# Substitutions in an antibody Fv against a thermonuclease family protein

The target was a thermonuclease family protein from Rhizobiaceae: MGLNQQSRTPAISGPFRKCGSVRHTCVVDGDTFWLDGVKIRIADIDTPEVSEPRCASEARLGARATDRLVSLLNGGAFDLEPLPDRDEDRYGRKLRIVVRNGRSIGDILVSEGLARTWSGRREPWC

The starting Fv, numbered sequentially along each chain, was: VH: EVQLVQSGAEVKKPGESLKISCKGSGYTFTISAVGWVRQMPGKGLEWMGLIWYGNLRTEYSPSFQGQVTISADKSITTAYLQWSSLKASDTAMYYCARREFSATEYRLSWGQGTLVTVSS VL: DIVMTQTPLSSPVTLGQPASISCRSSQSLVIENGSNLLSWLQQRPGQPPRLLIYEASNRASGVPDRFSGSGAGTDFTLKISRVEAEDVGVYYCMQDHQSPDTFGGGTKVEIK

The predicted pose of the binder on its target:
Amino acid sequence: MGLNQQSRTPAISGPFRKCGSVRHTCVVDGDTFWLDGVKIRIADIDTPEVSEPRCASEARLGARATDRLVSLLNGGAFDLEPLPDRDEDRYGRKLRIVVRNGRSIGDILVSEGLARTWSGRREPWC
Amino acid sequence: EVQLVQSGAEVKKPGESLKISCKGSGYTFTISAVGWVRQMPGKGLEWMGLIWYGNLRTEYSPSFQGQVTISADKSITTAYLQWSSLKASDTAMYYCARREFSATEYRLSWGQGTLVTVSS
Amino acid sequence: DIVMTQTPLSSPVTLGQPASISCRSSQSLVIENGSNLLSWLQQRPGQPPRLLIYEASNRASGVPDRFSGSGAGTDFTLKISRVEAEDVGVYYCMQDHQSPDTFGGGTKVEIK
Repeated sequence: MGLNQQSRTPAISGPFRKCGSVRHTCVVDGDTFWLDGVKIRIADIDTPEVSEPRCASEARLGARATDRLVSLLNGGAFDLEPLPDRDEDRYGRKLRIVVRNGRSIGDILVSEGLARTWSGRREPWC
Repeated sequence: EVQLVQSGAEVKKPGESLKISCKGSGYTFTISAVGWVRQMPGKGLEWMGLIWYGNLRTEYSPSFQGQVTISADKSITTAYLQWSSLKASDTAMYYCARREFSATEYRLSWGQGTLVTVSS
Repeated sequence: DIVMTQTPLSSPVTLGQPASISCRSSQSLVIENGSNLLSWLQQRPGQPPRLLIYEASNRASGVPDRFSGSGAGTDFTLKISRVEAEDVGVYYCMQDHQSPDTFGGGTKVEIK
């Protein structure tokens, strides 16, 4: 006996921009953004750091990943899918996969060389 | 446009200390680093090291590790290159170079140079 | 350290003729998004260096379009399509793919 279950997933759309001093609905870097005052970590990827890069490669890729995430989030409505067994990381960020038309937005960043698929730990970008 | 202004030329004797400066002005990107480059008379460019303004972390080329100190005061956007004991072989032109990162631009701006002459 | 090898050491050129400068790195300069972290610098006599090209092929702001960069991986070229008197100087390639940054040995462009 199968049950056809559909959860209601509210459509989410921008506008998003890079964060300034007010942190409400804005992008921090390529794998982290704020939505309505809630900090979200995109759980299926890792992107280079923008605040304290360790090398020129990380600085350059991080800047590009940040801008690209802004563009992707503003490109249309999307859904936030929680992980099956974990809602937050140790820093209190909500762990979510960003999905549009059945596809991970994070996978787009990976395909463009601006992110890596999450391996279980933060891998060095240098 | 970012302008880098270096401190003036120096004439020193071996064994003396020296600290030269590189002051930035104008707009700056959030992510930036300042490097120091030596050019010995009639020779090419040699990268000495750099400092990241975000956390003041330094990196040195192996040939210069332990030979000089790079530092910065980000409140006045100024980087420094310092010797504790100069040698005649330190006679050279010294440039600062500031690299700045954004999604669409890479900027590498250069100071005018500081001539250091070390002679007995 | 990544070794940067430039050729030729000197390039005497008749005004209005092209010049071509080669740079070879000891390791690939490609980063994850396909960019090559190779820059070209110009140093006119008595002046500080100036950025001409970044990421192998992008002209810096204010650089005339007679300067072009090409190449990928370990092999890169700077071309000047029509050399002008103001182009006299020494040209350097530089990498910032891996610390420490390193320069090529320089190529002197001069008018003959």

Every structure and effect on binding described here came from computation rather than experiment.

## CDR-L1 and the middle of CDR-H3

Trial 1 changed heavy-chain Ala103 to Ser and light-chain Glu32 to Leu. The alanine lay against target Arg64 and Asp67, while the glutamate touched target Gly113 and Trp125 and formed a salt bridge with Arg116. Bearing both substitutions, the binder was predicted to bind with about unchanged strength, so the start remained the running best. Ser103 added a hydrogen bond to target Asp67, and Leu32 kept the packing but lost the bridge. These effects may have cancelled, or both may have been small.

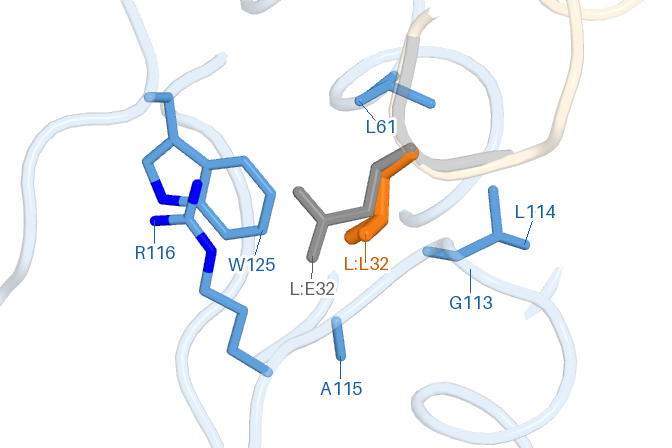
Light-chain Glu32 to Leu near target Gly113, Arg116 and Trp125, with the old side chain gray, the new one orange and target residues blue. Each close-up shows one of several predicted models, with close polar atoms joined by dashes; a bond that most other predictions lack is treated as absent in the text.

Trial 2 changed heavy-chain Ser102 to Leu and light-chain Asn33 to Asp. The serine grazed target Ala63, and the asparagine rested on target Leu61 and Gly113. Predicted binding was better than that of the running best, and both substitutions were kept. Asp33 preserved the packing and added a salt bridge to target Arg64, whereas Leu102 still only grazed the target. Elsewhere, heavy-chain Ile31 reached target Pro53, and heavy-chain Ala103 lost contact with target Arg64. Adding a complementary charge with little change in shape plausibly helped, though neither substitution was tested alone.

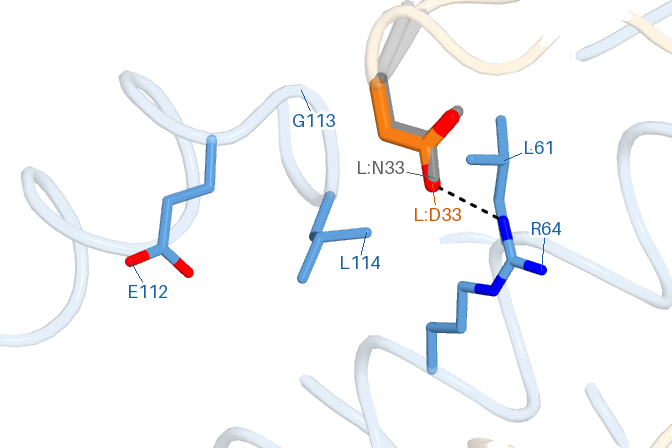
Light-chain Asn33 to Asp, with target Leu61, Arg64 and Gly113.

Trial 3 changed heavy-chain Ala103 to Asp, beside target Asp67, and light-chain Asp33 to Ile, at the bridge to target Arg64. This variant was computed to be a far weaker binder than the running best and was dropped. Its complex could not be modelled reliably, but chemistry suggested two liabilities: an acid facing another acid, and a hydrocarbon unable to pair with arginine.

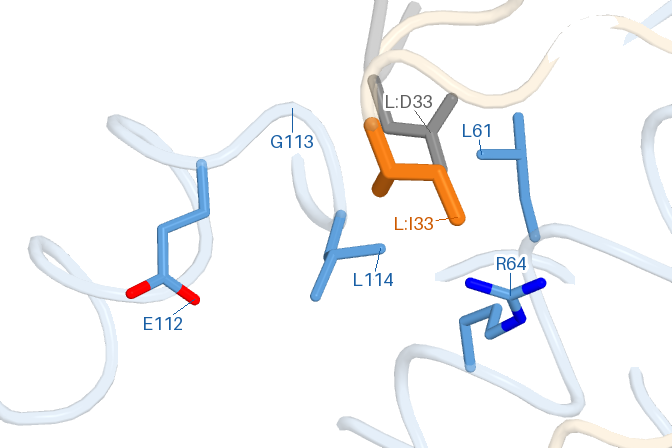
Light-chain Asp33 to Ile, with target Leu61, Arg64 and Gly113.

Trial 4 changed heavy-chain Ala103 to Arg and light-chain Glu55 to His. The alanine touched target Asp67, and the glutamate, in CDR-L2, bridged to both Arg60 and Arg64 on the target helix. The pair was predicted to impair binding severely and was discarded. No dependable binding geometry emerged. A mostly neutral histidine would replace those bridges poorly, and the added arginine might have been crowded or repelled near target Arg64.

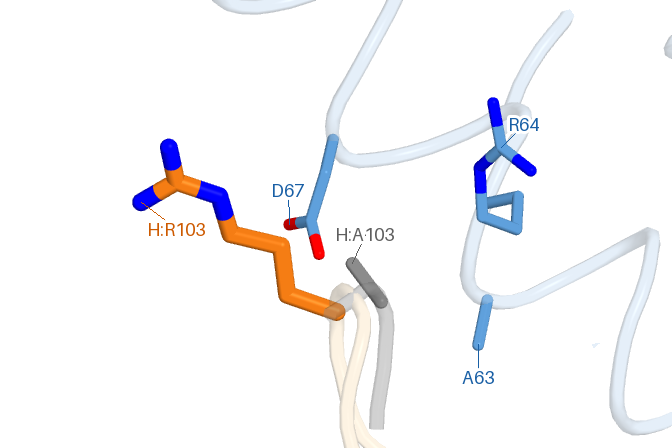
Heavy-chain Ala103 to Arg, with target Ala63, Arg64 and Asp67.

Trial 5 changed only light-chain Asp33 to Leu, at its contacts with target Leu61, Gly113 and Arg64. With this substitution, the binder was expected to bind much less strongly, so aspartate stayed. The new contacts were uncertain, but this position alone was enough to cause a large loss. Because uncharged asparagine had been tolerated at the start, the likely problem was loss of polarity or a poor fit as well as loss of charge.

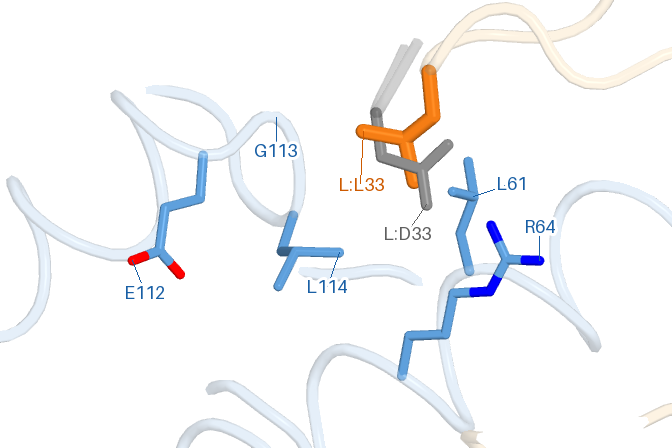
Light-chain Asp33 to Leu, with target Leu61, Arg64 and Gly113.

## CDR-H2 and the loop before the target helix

Trial 6 changed heavy-chain Asn55 to Asp, where the asparagine lay against target Glu52. Modelled binding was on par with that of the running best, which was retained. The aspartate kept the contact but brought two negative charges together. Any repulsion seemed to cost little, perhaps because water screened it.

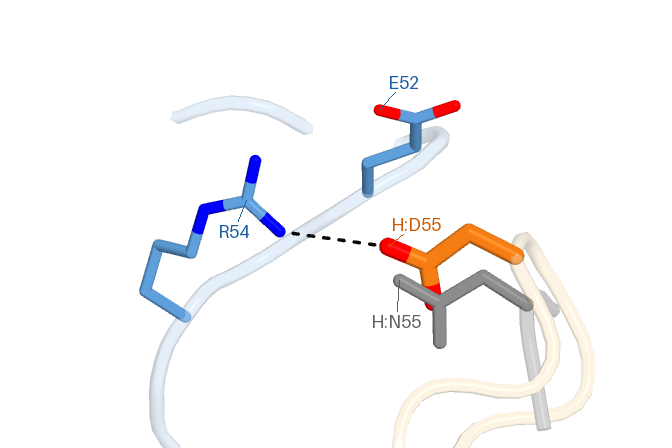
Heavy-chain Asn55 to Asp, with target Glu52 and Arg54.

Trial 7 changed heavy-chain Trp52 to Phe and light-chain Glu55 to Asp. The tryptophan covered target Pro53, Cys55, Ala56 and Ala59, while the glutamate held target Arg60 and Arg64. The variant was a far weaker predicted binder and was set aside. It could not be placed on the target with confidence. Both substitutions preserved chemical class but shrank the side chain, so lost ring surface, lost reach or both could have been responsible.

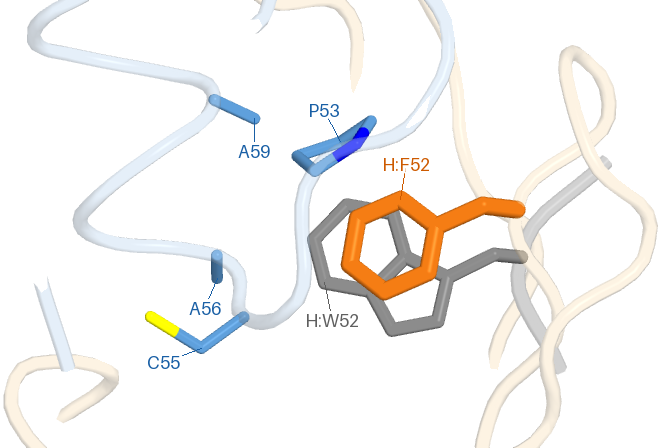
Heavy-chain Trp52 to Phe, with target Pro53, Cys55, Ala56 and Ala59.

## The face of the target helix

Trial 8 changed heavy-chain Phe101 to Gln, replacing a CDR-H3 ring that lay across target Ala56, Ala59 and Arg60. The substitution was predicted to impair binding and was not kept. Glutamine held the latter two contacts but lost Ala56. Target Arg60 also parted from heavy-chain Tyr106 and light-chain Leu37, and light-chain Glu55 lost its bridge to target Arg64. New contacts, including a hydrogen bond between the heavy-chain Ala103 backbone and target Arg60, apparently did not compensate. The ring probably helped organize its neighbours as well as covering the helix.

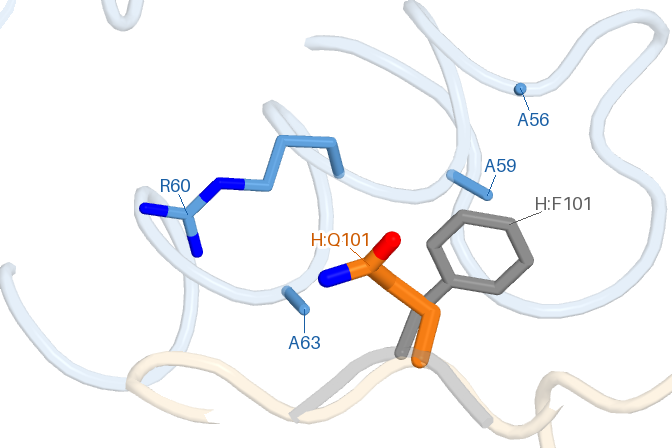
Heavy-chain Phe101 to Gln, with target Ala56, Ala59 and Arg60.

Trial 9 changed light-chain Leu37 to Tyr, where CDR-L1 met target Ser57 and Arg60. Carrying tyrosine, the binder was computed to bind much less strongly, and leucine stayed. There was no trustworthy structure to inspect, but the longer, rigid side chain may not have fitted against the helix.

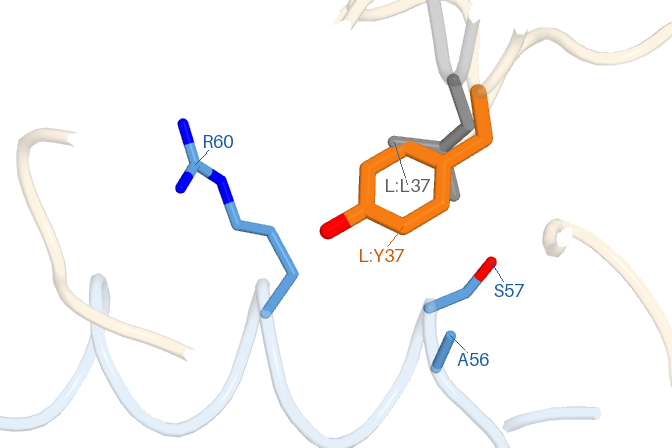
Light-chain Leu37 to Tyr, with target Ala56, Ser57 and Arg60.

Trial 10 changed heavy-chain Ala103 to Val, next to target Asp67, and light-chain Glu55 to Asp, at the bridges to target Arg60 and Arg64. Predicted binding was far worse than that of the running best, and neither was adopted. The binding arrangement was again unresolved. All three variants that replaced this glutamate had fared badly, suggesting that its length and charge mattered, although each carried a second substitution.

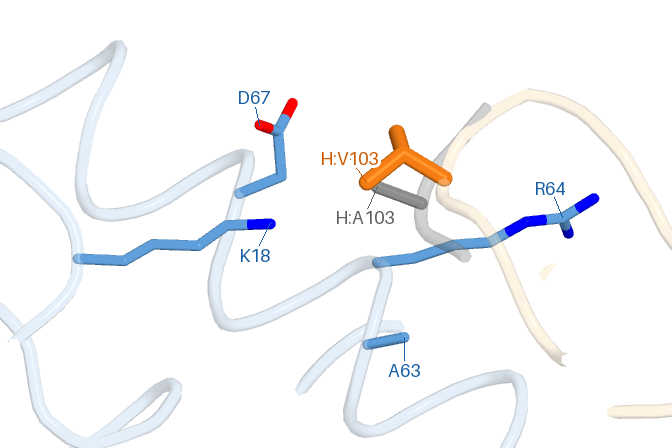
Heavy-chain Ala103 to Val, with target Ala63, Arg64 and Asp67.

## CDR-L1 and the target's C-terminal loops

Trial 11 changed light-chain Glu32 to Thr and light-chain Asp33 to Glu. The former had touched target Gly113, Arg116 and Trp125, and the latter target Leu61, Arg64 and Gly113. This variant was modelled as a much weaker binder and was dropped. Thr32 traded its contacts for a hydrogen bond to the target Gly113 backbone. Glu33 still bridged to target Arg64 but touched Leu114 in place of Gly113. Keeping that bridge was therefore insufficient, and the longer acid or the lost cover on target Trp125 may have spoiled the fit.

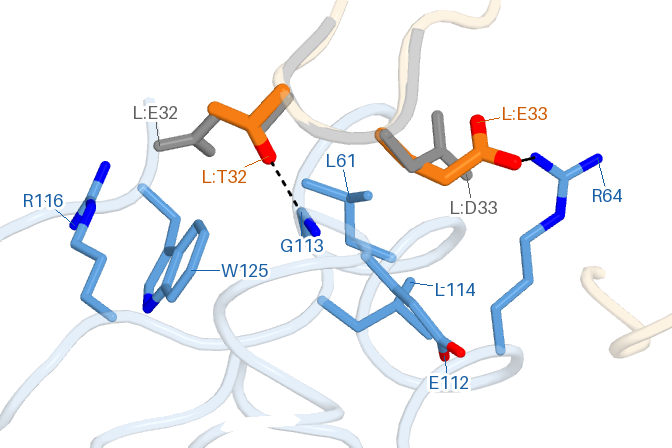
Light-chain Glu32 to Thr and Asp33 to Glu, with target Arg64, Gly113, Arg116 and Trp125.

Trial 12 changed heavy-chain Asn55 to Asp, against target Glu52, and light-chain Glu32 to Leu, against target Gly113, Arg116 and Trp125. Together they were predicted to improve binding, and both entered the running best. Asp55 now formed a salt bridge with target Arg54, while Leu32 kept its packing on target Gly113 and Trp125 without the Arg116 bridge. The new charge pair and a nonpolar neighbour for tryptophan could both have helped. Each substitution had appeared in a neutral trial, so the benefit seemed to depend on context.

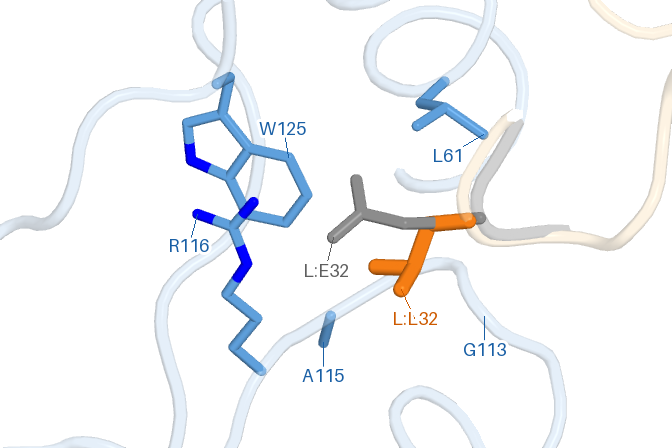
Light-chain Glu32 to Leu, with target Gly113, Arg116 and Trp125.

## The CDR3 loops and their neighbours

Trial 13 changed heavy-chain Arg99 to Lys, at a CDR-H3 position that only brushed target Ala56. Bearing lysine, the binder was expected to bind more strongly, and it became the running best. Lysine made no lasting target contact, but light-chain Leu37 gained packing against target Ala56, as did light-chain Glu55 against target Arg60. The effect was probably indirect, with the slimmer side chain letting its neighbours settle closer.

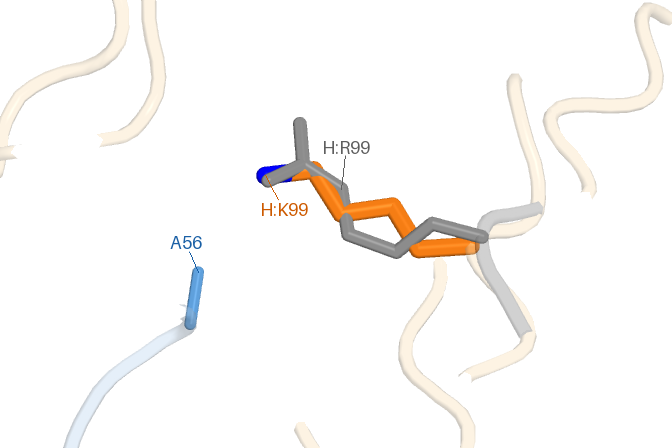
Heavy-chain Arg99 to Lys, with target Ala56.

Trial 14 changed light-chain Asp101 to Tyr, at a CDR-L3 position without consistent target contact. Computed binding was far worse than that of the running best, so aspartate remained. Tyrosine reached target Ala56, and the contacts did not explain the loss.

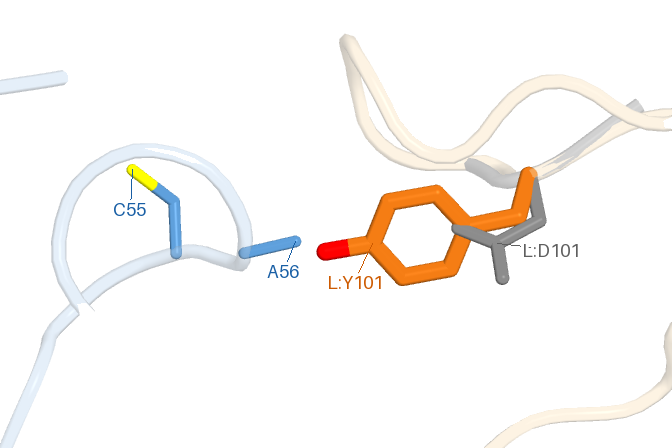
Light-chain Asp101 to Tyr, with target Cys55 and Ala56.

Trial 15 changed heavy-chain Ile31 to Asp and heavy-chain Phe101 to Asp. The isoleucine, in CDR-H1, rested on target Val50 and Pro53, and the ring on target Ala56, Ala59 and Arg60. The variant was predicted to be a far weaker binder and was discarded. Asp31 no longer engaged the target. Asp101 gained a salt bridge to target Arg60 but left Ala56, and light-chain Glu55 lost its packing on that arginine. The added charge pair apparently could not replace the nonpolar contacts.

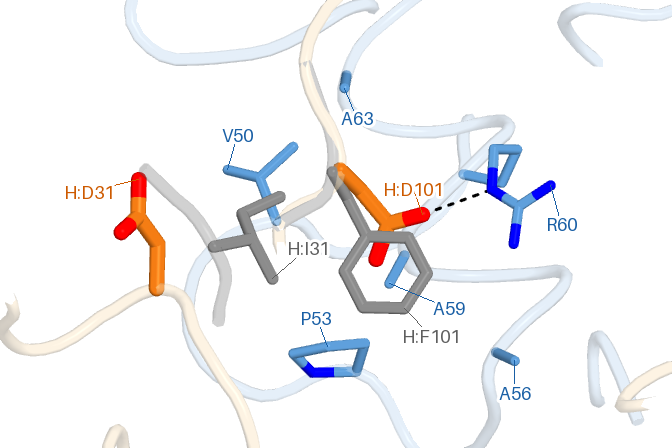
Heavy-chain Ile31 to Asp and Phe101 to Asp, with target Val50, Pro53, Ala56, Ala59 and Arg60.

Trial 16 changed heavy-chain Ala103 to Tyr, beside target Asp67, and light-chain Leu32 to Phe, beside target Gly113 and Trp125. The pair was expected to impair binding and was not carried forward. Tyrosine spread over target Lys18, Ala63, Thr66 and Asp67. Phenylalanine met target Leu61, Arg116 and Trp125 but left Gly113. Light-chain Asp33 gained target Leu114, while light-chain Leu37 lost target Ala56. The extra bulk may have shifted the interface out of its closer fit.

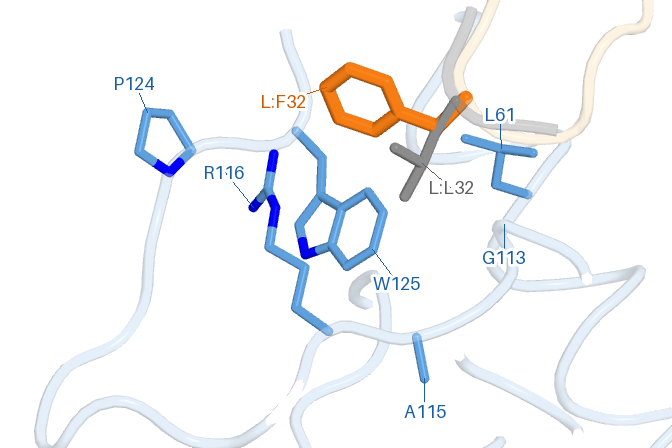
Light-chain Leu32 to Phe, with target Leu61, Arg116 and Trp125.

## The interface as a whole

The best design came from trial 13 and was predicted to bind far better than the start, with a confidently modelled interface. It carried heavy-chain Asn55 to Asp, Arg99 to Lys and Ser102 to Leu, plus light-chain Glu32 to Leu and Asn33 to Asp.

Its sequence was: VH: EVQLVQSGAEVKKPGESLKISCKGSGYTFTISAVGWVRQMPGKGLEWMGLIWYGDLRTEYSPSFQGQVTISADKSITTAYLQWSSLKASDTAMYYCARKEFLATEYRLSWGQGTLVTVSS VL: DIVMTQTPLSSPVTLGQPASISCRSSQSLVILDGSNLLSWLQQRPGQPPRLLIYEASNRASGVPDRFSGSGAGTDFTLKISRVEAEDVGVYYCMQDHQSPDTFGGGTKVEIK

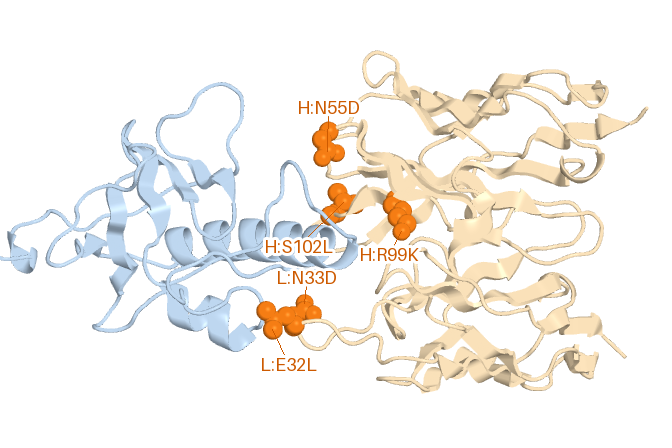
The final complex, with the target pale blue, the binder pale orange and side chains that differ from the start as orange spheres.

The predictions favored acids of suitable length facing target Arg60 and Arg64, above all light-chain Asp33 and probably light-chain Glu55. They also favored nonpolar cover for the helix and its preceding loop: a ring at heavy-chain 101, leucine at light-chain 37 and, on evidence from paired substitutions, heavy-chain Trp52 and Ile31. Light-chain Leu32 and heavy-chain Asp55 were favored together, and lysine was preferred to arginine at heavy-chain 99. Alanine remained the safest choice at heavy-chain 103, although that position was never varied alone.

The predictions argued against hydrophobic residues at light-chain 33, tyrosine at light-chain 37 or 101, and giving up nonpolar packing for an extra charge pair.